Mutating an antibody Fv against the HigA antidote protein

The target was a HigA family addiction module antidote protein from Alphaproteobacteria.

Target sequence: MPRTRTHPGEVLREEFMKPLNLSANALALALRVPATRIGDIIRTEKPRAVTADTAIRLARYFGTSPEFWLNLQSAYDLSCTLADRGAAIERDVRPRKEVAA

Starting Fv, numbered sequentially along each chain: VH: DVQLQESGPSLVKPSQTLSLTCSVTGDSKSLPFWSWIRKFPGNRLEYMGYVLSKRITYYNPSLKSRISITRDTSKNQYYLDLNSVTTEDTATYYCANLQQGYWGQGTLVTVSA VL: DIVLTQSPATLSVTPGNSVSLSCRASQSVFNFLHWYQQKSHESPRLLIKYASTLVSGIPSRFRGRGRGTRFRLSINSVETEDFGMYFCQQRLSDPLTFGGGTKLEIK

This is the structural model for those sequences.
């Protein structure tokens, strides 16, 4: 089984904030968001999702595309959901039948 | 200040793998977001992809599974491998940190028999 | 892919005059549009980020405007060092894409 994907908060913490010596409070001020939002996104336990609003703010501040952040979030969510609920969904939802050409 | 230098062969035969190295010097506190861009004859620029300091990568779908971008953090080097090249891969190849506006000088790679 | 169309392909100007270059996007890129200059035998140099923000160290005669699908780069009182290629780039959507360029040359 492939591993769950890396949450965008881990990427933000490890690849952007740490190398720049940038605290959660300093980043929150720069993005004009509550400091708790950044803290919740970067925490290791039950990290908060990066929304479109946050993705646009991060993209503008760090020079990435907004899709960089949103794609990380989407991959994380999909991988987690497949691991947690994939078997149940497979039981619940039957593929649509093919139709004759 | 951050300085980028591409290195590798200037001539590659068709069907071989084009391998380039980007060596980064200067302020090591630069963002770890490193890209490869190429400029074809006729001045068309193509964004090829990126690697972060982690194993997170992005590859332009136009290059399919032919491209690999990797890094060696101990050497502060970033690598481009482009498989199964043809004469249409002849271009000037740049490594860049787009976020900070740093580009290497570029290296011309000619694909010819 | 978001297609960026630059016009004109070539722009001839006498130093001291002002010019304006166009970049049109196939769909809205909001203000995620950047401008580069590339002189002969040099690497691209970032001039303007986010449509209108002048990069540190770039002369104030450069000015960017636009939002959505239509963008312009203006150079007030062109200097001889300004001749070369100019590219727009969008950073809204992957893959990042560039325009075909405008060559600014001496008249």

All structures and effects described here are computer predictions, and none has been checked by experiment.

1. The first candidate, VH Gln99Lys + VL Phe32Arg + VL Arg91Tyr, was predicted to bind much more weakly than the starting design, which remained the template. In the template, VH Gln99 in CDR-H3 hydrogen-bonded to the backbone of target Gly63, VL Phe32 in CDR-L1 lay against target Ile56 and Pro66, and VL Arg91 skimmed target Gly63 through Pro66. The candidate could not be placed reliably, so its contacts were unknown. Putting a charge on a nonpolar patch may have hurt, but no mutation could be singled out.

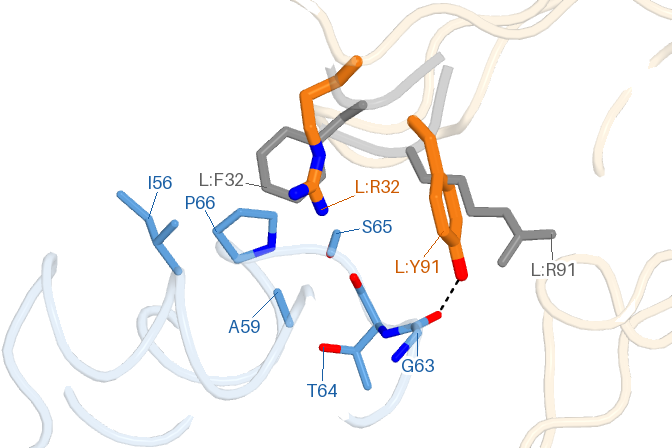
VL Phe32Arg and VL Arg91Tyr near target Ile56, Gly63 and Pro66, with old side chains in gray, new ones in orange and target residues in blue. The close-ups each come from a single predicted structure, whose polar contacts are dashed; the description keeps to bonds found in a majority of the models.

2. VH Phe33Leu + VH Tyr50Arg + VL Arg91Tyr was predicted to be neutral, and the template stayed. VH Leu33 in CDR-H1 still met target Phe68, but VH Arg50 in CDR-H2 only grazed the ring that the tyrosine had rested on. VL Tyr91 in CDR-L3 settled against target Gly63 and Thr64, while VH Gln99 lost its hydrogen bond. Gains and losses may have cancelled.

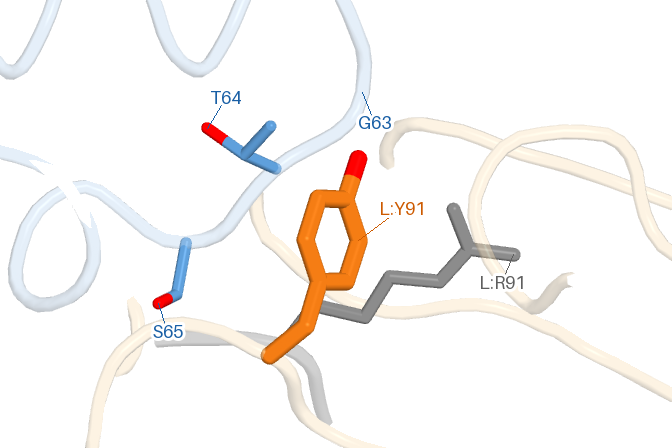
VL Arg91Tyr beside target Gly63, Thr64 and Ser65.

3. With VH Tyr50Trp + VH Ile56Trp + VL Tyr50Arg, the Fv was predicted to bind far more weakly, and the mutations were dropped. VH Tyr50 and Ile56 had covered a hydrophobic surface formed by target Phe68, Val11 and Leu72. VL Tyr50 in CDR-L2 had leaned on target Arg60 and hydrogen-bonded to the backbone there and at Ala59. No trustworthy complex emerged. Crowding by the tryptophans and repulsion between the arginines were both plausible causes.

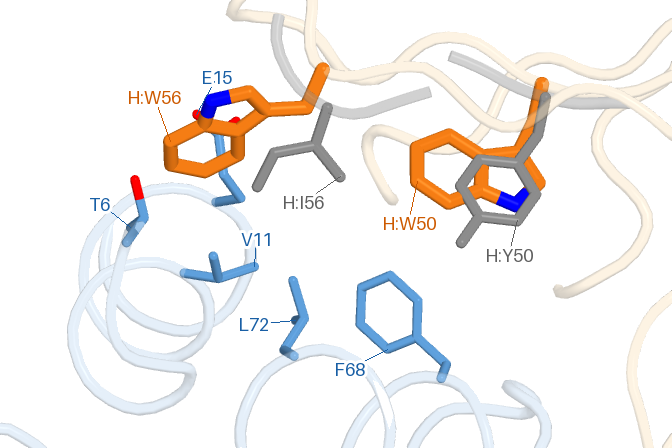
VH Ile56Trp and VH Tyr50Trp near target Val11, Phe68 and Leu72.

4. VL Asn31Asp on its own was predicted to bind more tightly, and it became the template. The asparagine, in CDR-L1, had only brushed Arg60 on a target helix, whereas the aspartate formed a salt bridge with it. The two side chains are almost the same shape, so the gain most likely came from placing a negative charge beside the arginine.

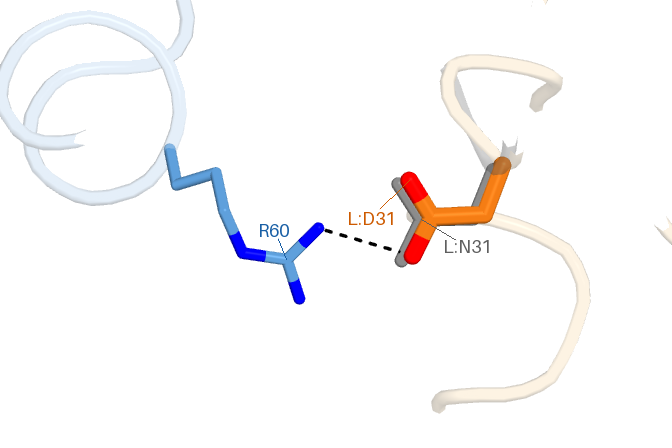
VL Asn31Asp next to target Arg60.

5. VL Asp31Glu + VL Asp94Ile was predicted to be deleterious and was not kept. VL Glu31 preserved the salt bridge to target Arg60. In CDR-L3, VL Ile94 kept the backbone hydrogen bond to target Glu67 and removed a close pairing of negative charges, but lost the aspartate's hydrogen bond to target Ser65. The cost could have come from the longer, more flexible glutamate or from a branched hydrophobic group among polar neighbors.

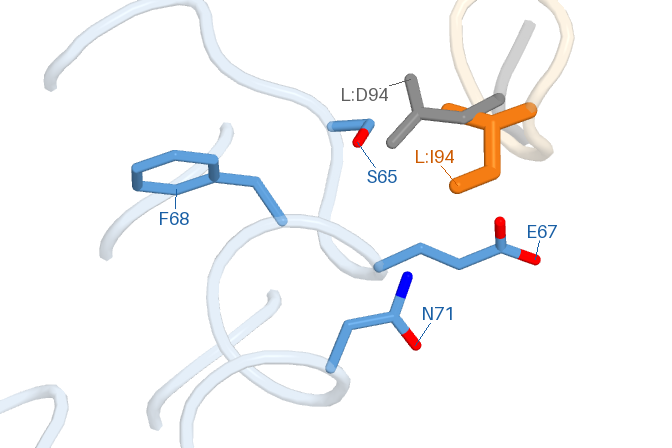
VL Asp94Ile near target Ser65 and Glu67.

6. The candidate carrying VH Pro32Val + VL Phe32Trp was predicted to bind more tightly and took over as the template. In CDR-H1, valine added target Phe16 to the proline's contact with target Glu15. In CDR-L1, the phenylalanine had rested only on target Pro66, while the larger indole also spanned Ala59 and Arg60. VL Tyr50 gave up its hydrogen bond to the backbone of target Ala59. Both mutations widened the packing, so either or both could have supplied the gain.

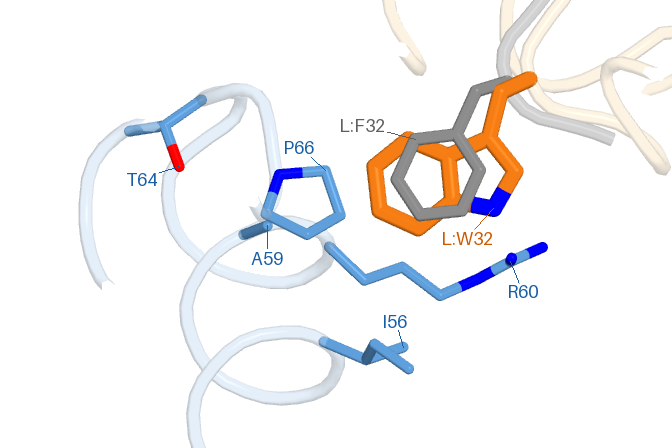
VL Phe32Trp with target Ala59, Arg60 and Pro66.

7. For VH Ser30Gly + VH Arg55Asp + VH Leu98Asn, predicted binding was essentially unchanged, as was the template. VH Arg55 in CDR-H2 had made a hydrogen bond to target Thr6 and a salt bridge to target Glu10, and the aspartate found no lasting partner. VH Gly30, like the serine, only grazed target Leu20, and VH Asn98 came lightly against target Gly63. Nearby, VH Gln99 moved its hydrogen bond from the backbone of target Gly63 to that of Phe62, and VL Arg91 picked up Gly63, which might have offset the losses.

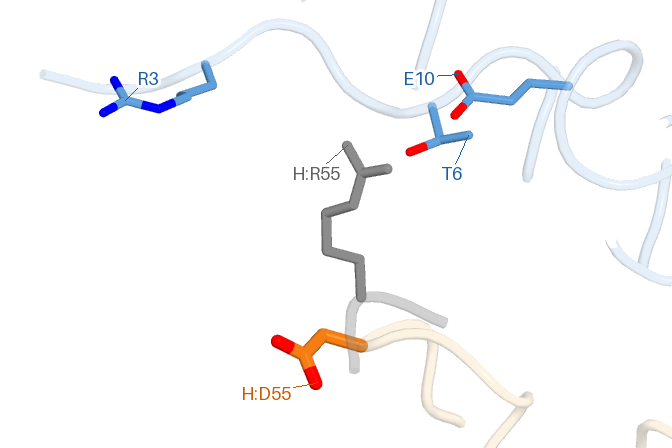
VH Arg55Asp near target Arg3, Thr6 and Glu10.

8. VH Ser30Gly + VH Arg55Asp, this time with VH Leu98 left alone, was also predicted to be neutral and was set aside. The glycine lay loosely by target Phe16, Pro19 and Leu20, and the links to target Thr6 and Glu10 again disappeared. Since reversing the charge at VH 55 was tolerated in both candidates, that salt bridge probably contributed little.

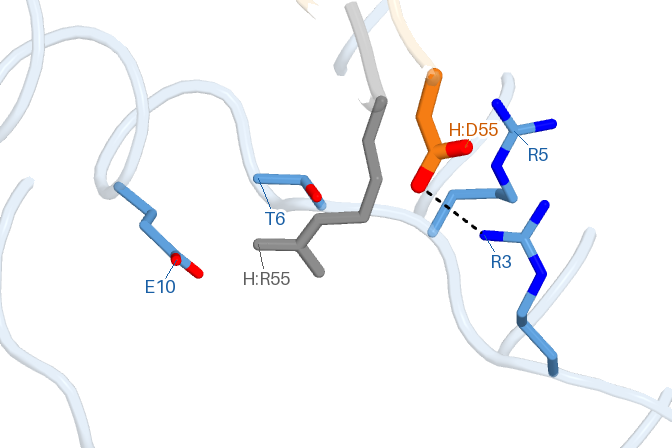
VH Arg55Asp with target Arg3, Arg5, Thr6 and Glu10.

9. The single mutation VL Trp32Ile was predicted to bind more weakly, so tryptophan stayed. Where the indole had covered target Ala59, Arg60 and Pro66, isoleucine made no persistent contact, and VL Leu92 also came away from target Pro66. Hydrophobicity alone was apparently not enough here. The position seemed to need the reach and flat face of a large ring.

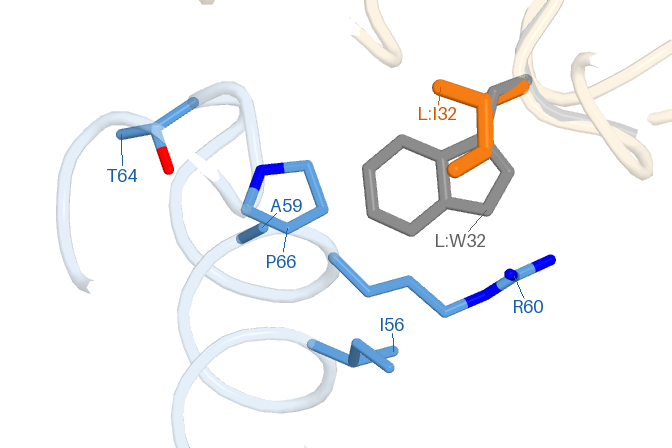
VL Trp32Ile near target Ala59, Arg60 and Pro66.

10. VH Phe33Leu + VL Asp31Asn + VL Trp32Phe was predicted to be strongly deleterious and was discarded. The VL mutations restored the starting residues, removing the salt bridge to target Arg60 and leaving the ring on target Pro66 alone. VH Leu33 kept target Phe68 but lost the phenylalanine's contacts with Phe16 and Thr64. Given candidates 4 and 9, the loosened hold around target Arg60 was a likely cause, though the leucine may have contributed.

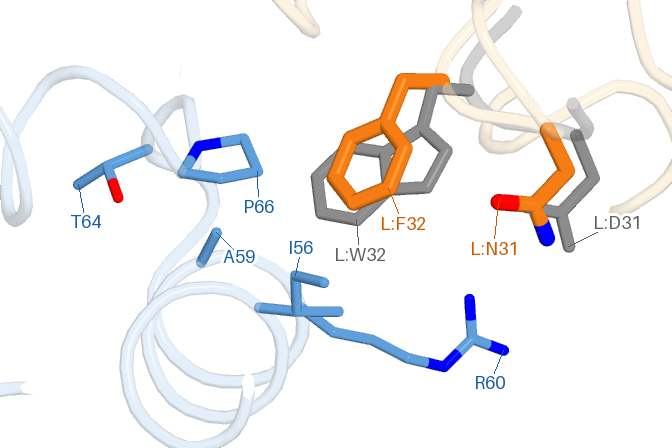
VL Trp32Phe and VL Asp31Asn near target Ala59, Arg60 and Pro66.

11. Combining VH Ile56Trp + VL Tyr50Gln gave a candidate predicted to bind more weakly than the template, which was retained. VH Trp56 lay on target Leu72 instead of Val11, and VH Leu52 lost target Phe16. VL Gln50 hardly reached target Arg60, losing both the tyrosine's packing and its hydrogen bond to the backbone. A ring can lie along an arginine side chain in a way that glutamine cannot, but the bulk at VH 56 could equally have been responsible.

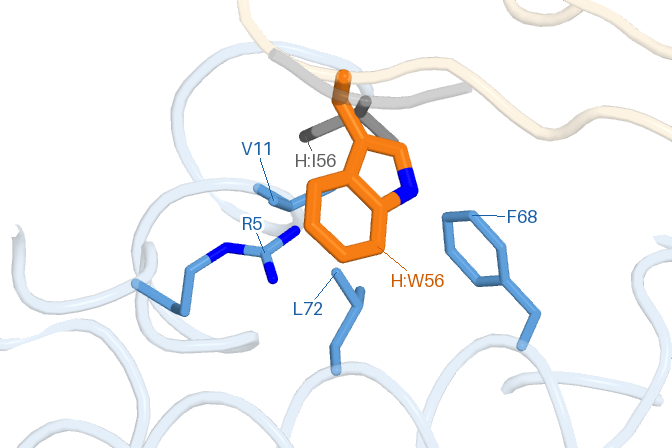
VH Ile56Trp among target Val11, Phe68 and Leu72.

12. VH Leu52His + VH Arg55Tyr + VH Ile56Val, all in CDR-H2, was predicted to bind much more weakly and was not adopted. VH Leu52 had sat against target Phe16 and Phe68, whereas the more polar histidine met Glu15 and Phe16 and left Phe68. VH Val56 touched target Phe68 in place of Val11, and VH Tyr55 had no stable partner. With VH 55 already appearing tolerant, the altered hydrophobic packing was the likelier explanation.

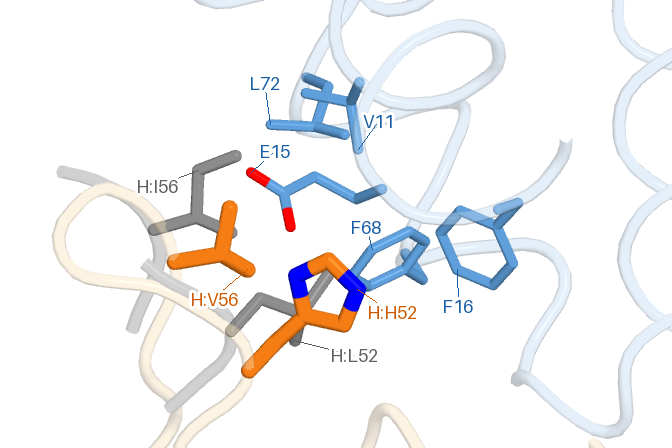
VH Leu52His and VH Ile56Val near target Val11, Glu15, Phe16 and Phe68.

13. Tested alone, VH Leu52Asn was predicted to be highly deleterious, and leucine was kept. The asparagine hydrogen-bonded to target Glu15 but no longer packed against Phe16 or Phe68. The rest of the loop changed partners too: VH Ile56 left target Val11, and VH Arg55 lost target Thr6 and Glu10, the latter pairing with VH Lys54 instead. Leucine and asparagine are similar in size, which suggested that nonpolar character mattered here and that a new hydrogen bond could not replace it.

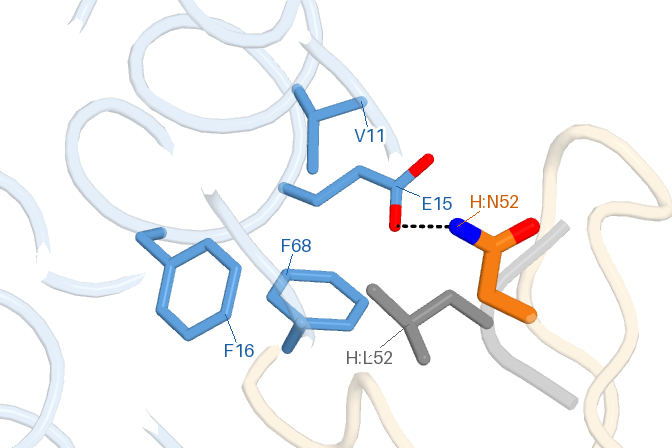
VH Leu52Asn with target Glu15, Phe16 and Phe68.

14. VL Asp94Gly was predicted to make no real difference, leaving the template in place. Glycine kept the backbone hydrogen bond to target Glu67, while the bond to target Ser65 and the unfavorable charge pairing with Glu67 both vanished. These effects may have balanced. Losing the Ser65 bond was therefore unlikely to explain candidate 5 by itself.

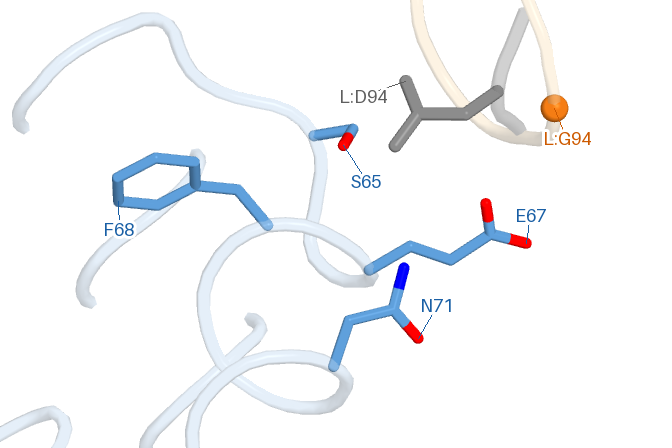
VL Asp94Gly beside target Ser65 and Glu67.

15. The pair VH Tyr50Phe + VH Arg55Tyr was predicted to bind about as well as the template and was not carried forward. VH Phe50 rested on target Phe68 just as the tyrosine had, so the hydroxyl appeared dispensable. VH Tyr55 lost the arginine's links to target Thr6 and Glu10, again without evident cost. That pointed further toward VH 52 or 56 as the trouble in candidate 12.

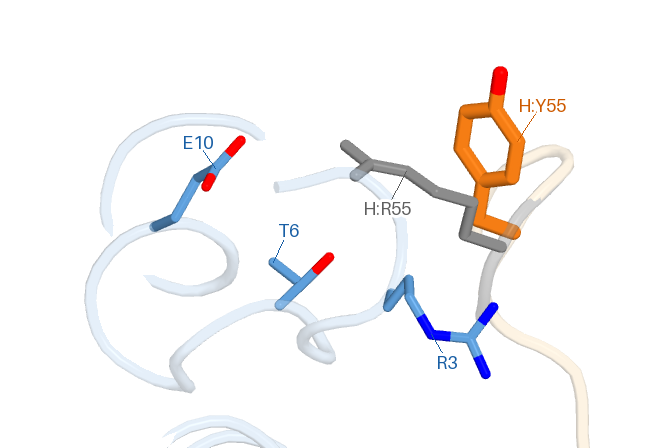
VH Arg55Tyr near target Arg3, Thr6 and Glu10.

16. VH Ser30Gly + VH Phe33Leu + VL Asp94Glu was predicted to be beneficial, and this candidate became the template. VL Glu94 retained the hydrogen bonds to target Ser65 and Glu67 and added packing against Glu67, although the like charges remained close. VH Leu33 held target Thr64 and Phe68 but released Phe16, and VH Gly30 lay lightly along the target helix at Glu15, Phe16, Pro19 and Leu20. Elsewhere, VH Gln99 gained a hydrogen bond to the backbone of target Phe62, VH Leu52 exchanged target Phe16 for Glu15, and VH Arg55 lost its salt bridge. These mixed changes did not clearly explain the gain, and none of the mutations was tested alone.

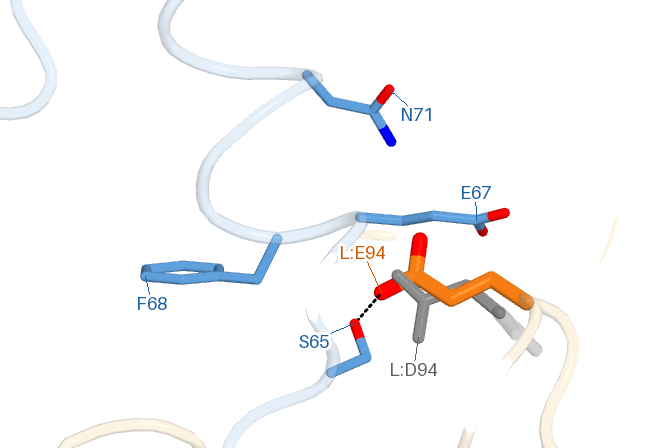
VL Asp94Glu next to target Ser65 and Glu67.

17. VH Ile56Thr + VH Leu98Tyr + VL Tyr50Ile was predicted to bind far more weakly and went no further. VH Thr56 kept only a faint contact with target Leu72, where the isoleucine had packed, and VL Ile50 similarly fell away from target Arg60. VH Tyr98 in CDR-H3 gained packing against target Thr64 and a hydrogen bond to the backbone of Ser65. Those additions apparently could not make up for the loosened contacts, or the large ring brought strain of its own.

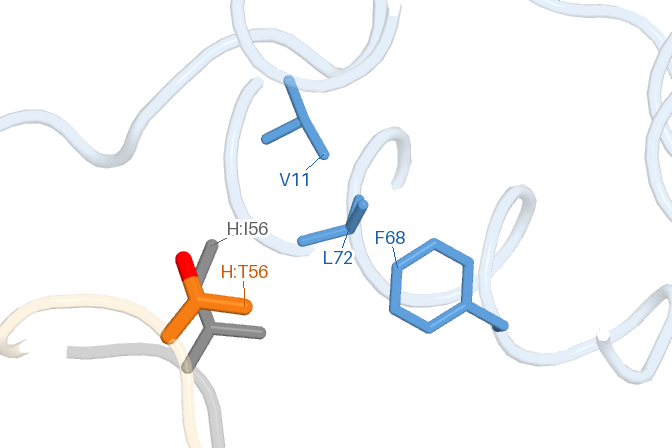
VH Ile56Thr near target Val11, Phe68 and Leu72.

18. By itself, VH Leu98Asn was predicted to be neutral, so the template stood. Leucine and asparagine alike only skimmed target Gly63, and a new hydrogen bond from VL Arg91 to that residue's backbone brought no clear benefit. The swap that was so costly in the predictions at VH 52 was harmless here, probably because this leucine covered almost no target surface.

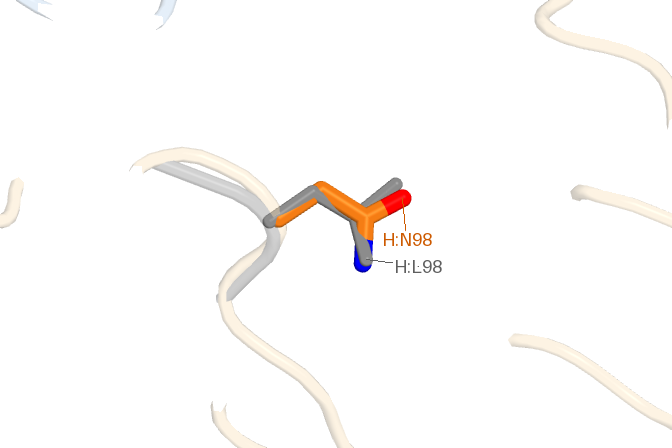
VH Leu98Asn, with no target residue close enough to be drawn.

The best design overall was candidate 16, which carried VH Ser30Gly + VH Pro32Val + VH Phe33Leu + VL Asn31Asp + VL Phe32Trp + VL Asp94Glu. It was predicted to bind much more tightly than the starting Fv, and its interface was modelled with confidence.

Final Fv: VH: DVQLQESGPSLVKPSQTLSLTCSVTGDSKGLVLWSWIRKFPGNRLEYMGYVLSKRITYYNPSLKSRISITRDTSKNQYYLDLNSVTTEDTATYYCANLQQGYWGQGTLVTVSA VL: DIVLTQSPATLSVTPGNSVSLSCRASQSVFDWLHWYQQKSHESPRLLIKYASTLVSGIPSRFRGRGRGTRFRLSINSVETEDFGMYFCQQRLSEPLTFGGGTKLEIK

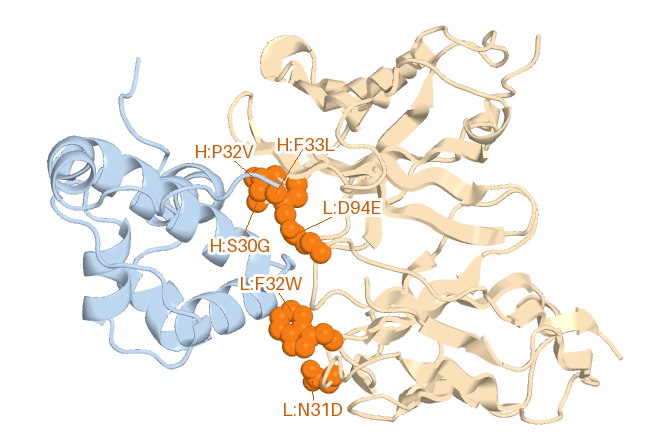
The final complex, with the target in pale blue, the binder in pale orange and the side chains that differ from the start as orange spheres.

Against this target, the predictions favored a firm hold on two patches. Around target Ala59, Arg60 and Pro66, they favored aspartate at VL 31 for the salt bridge and tryptophan at VL 32 for broad packing. Tyrosine at VL 50 also looked worth keeping, although its replacements were only tested alongside other mutations. Around target Phe16, Phe68 and Leu72, they favored nonpolar side chains, most clearly leucine at VH 52. The best design supported it with valine at VH 32, leucine at VH 33, an aromatic ring at VH 50 and isoleucine at VH 56.

Between the patches, VH Gln99 hydrogen-bonded to the target backbone at Phe62, and VL 94 bonded to target Glu67 through its own backbone. Glutamate was part of the best design at VL 94, and glycine was tolerated. VH 55 accepted aspartate or tyrosine, and VH 98 accepted asparagine, without predicted gain. The predictions argued against a polar residue at VH 52, a smaller side chain at VL 32 and loss of the charge at VL 31, and, less directly, against replacing VH Ile56. Above all, they did not reward giving up hydrophobic packing for an extra hydrogen bond.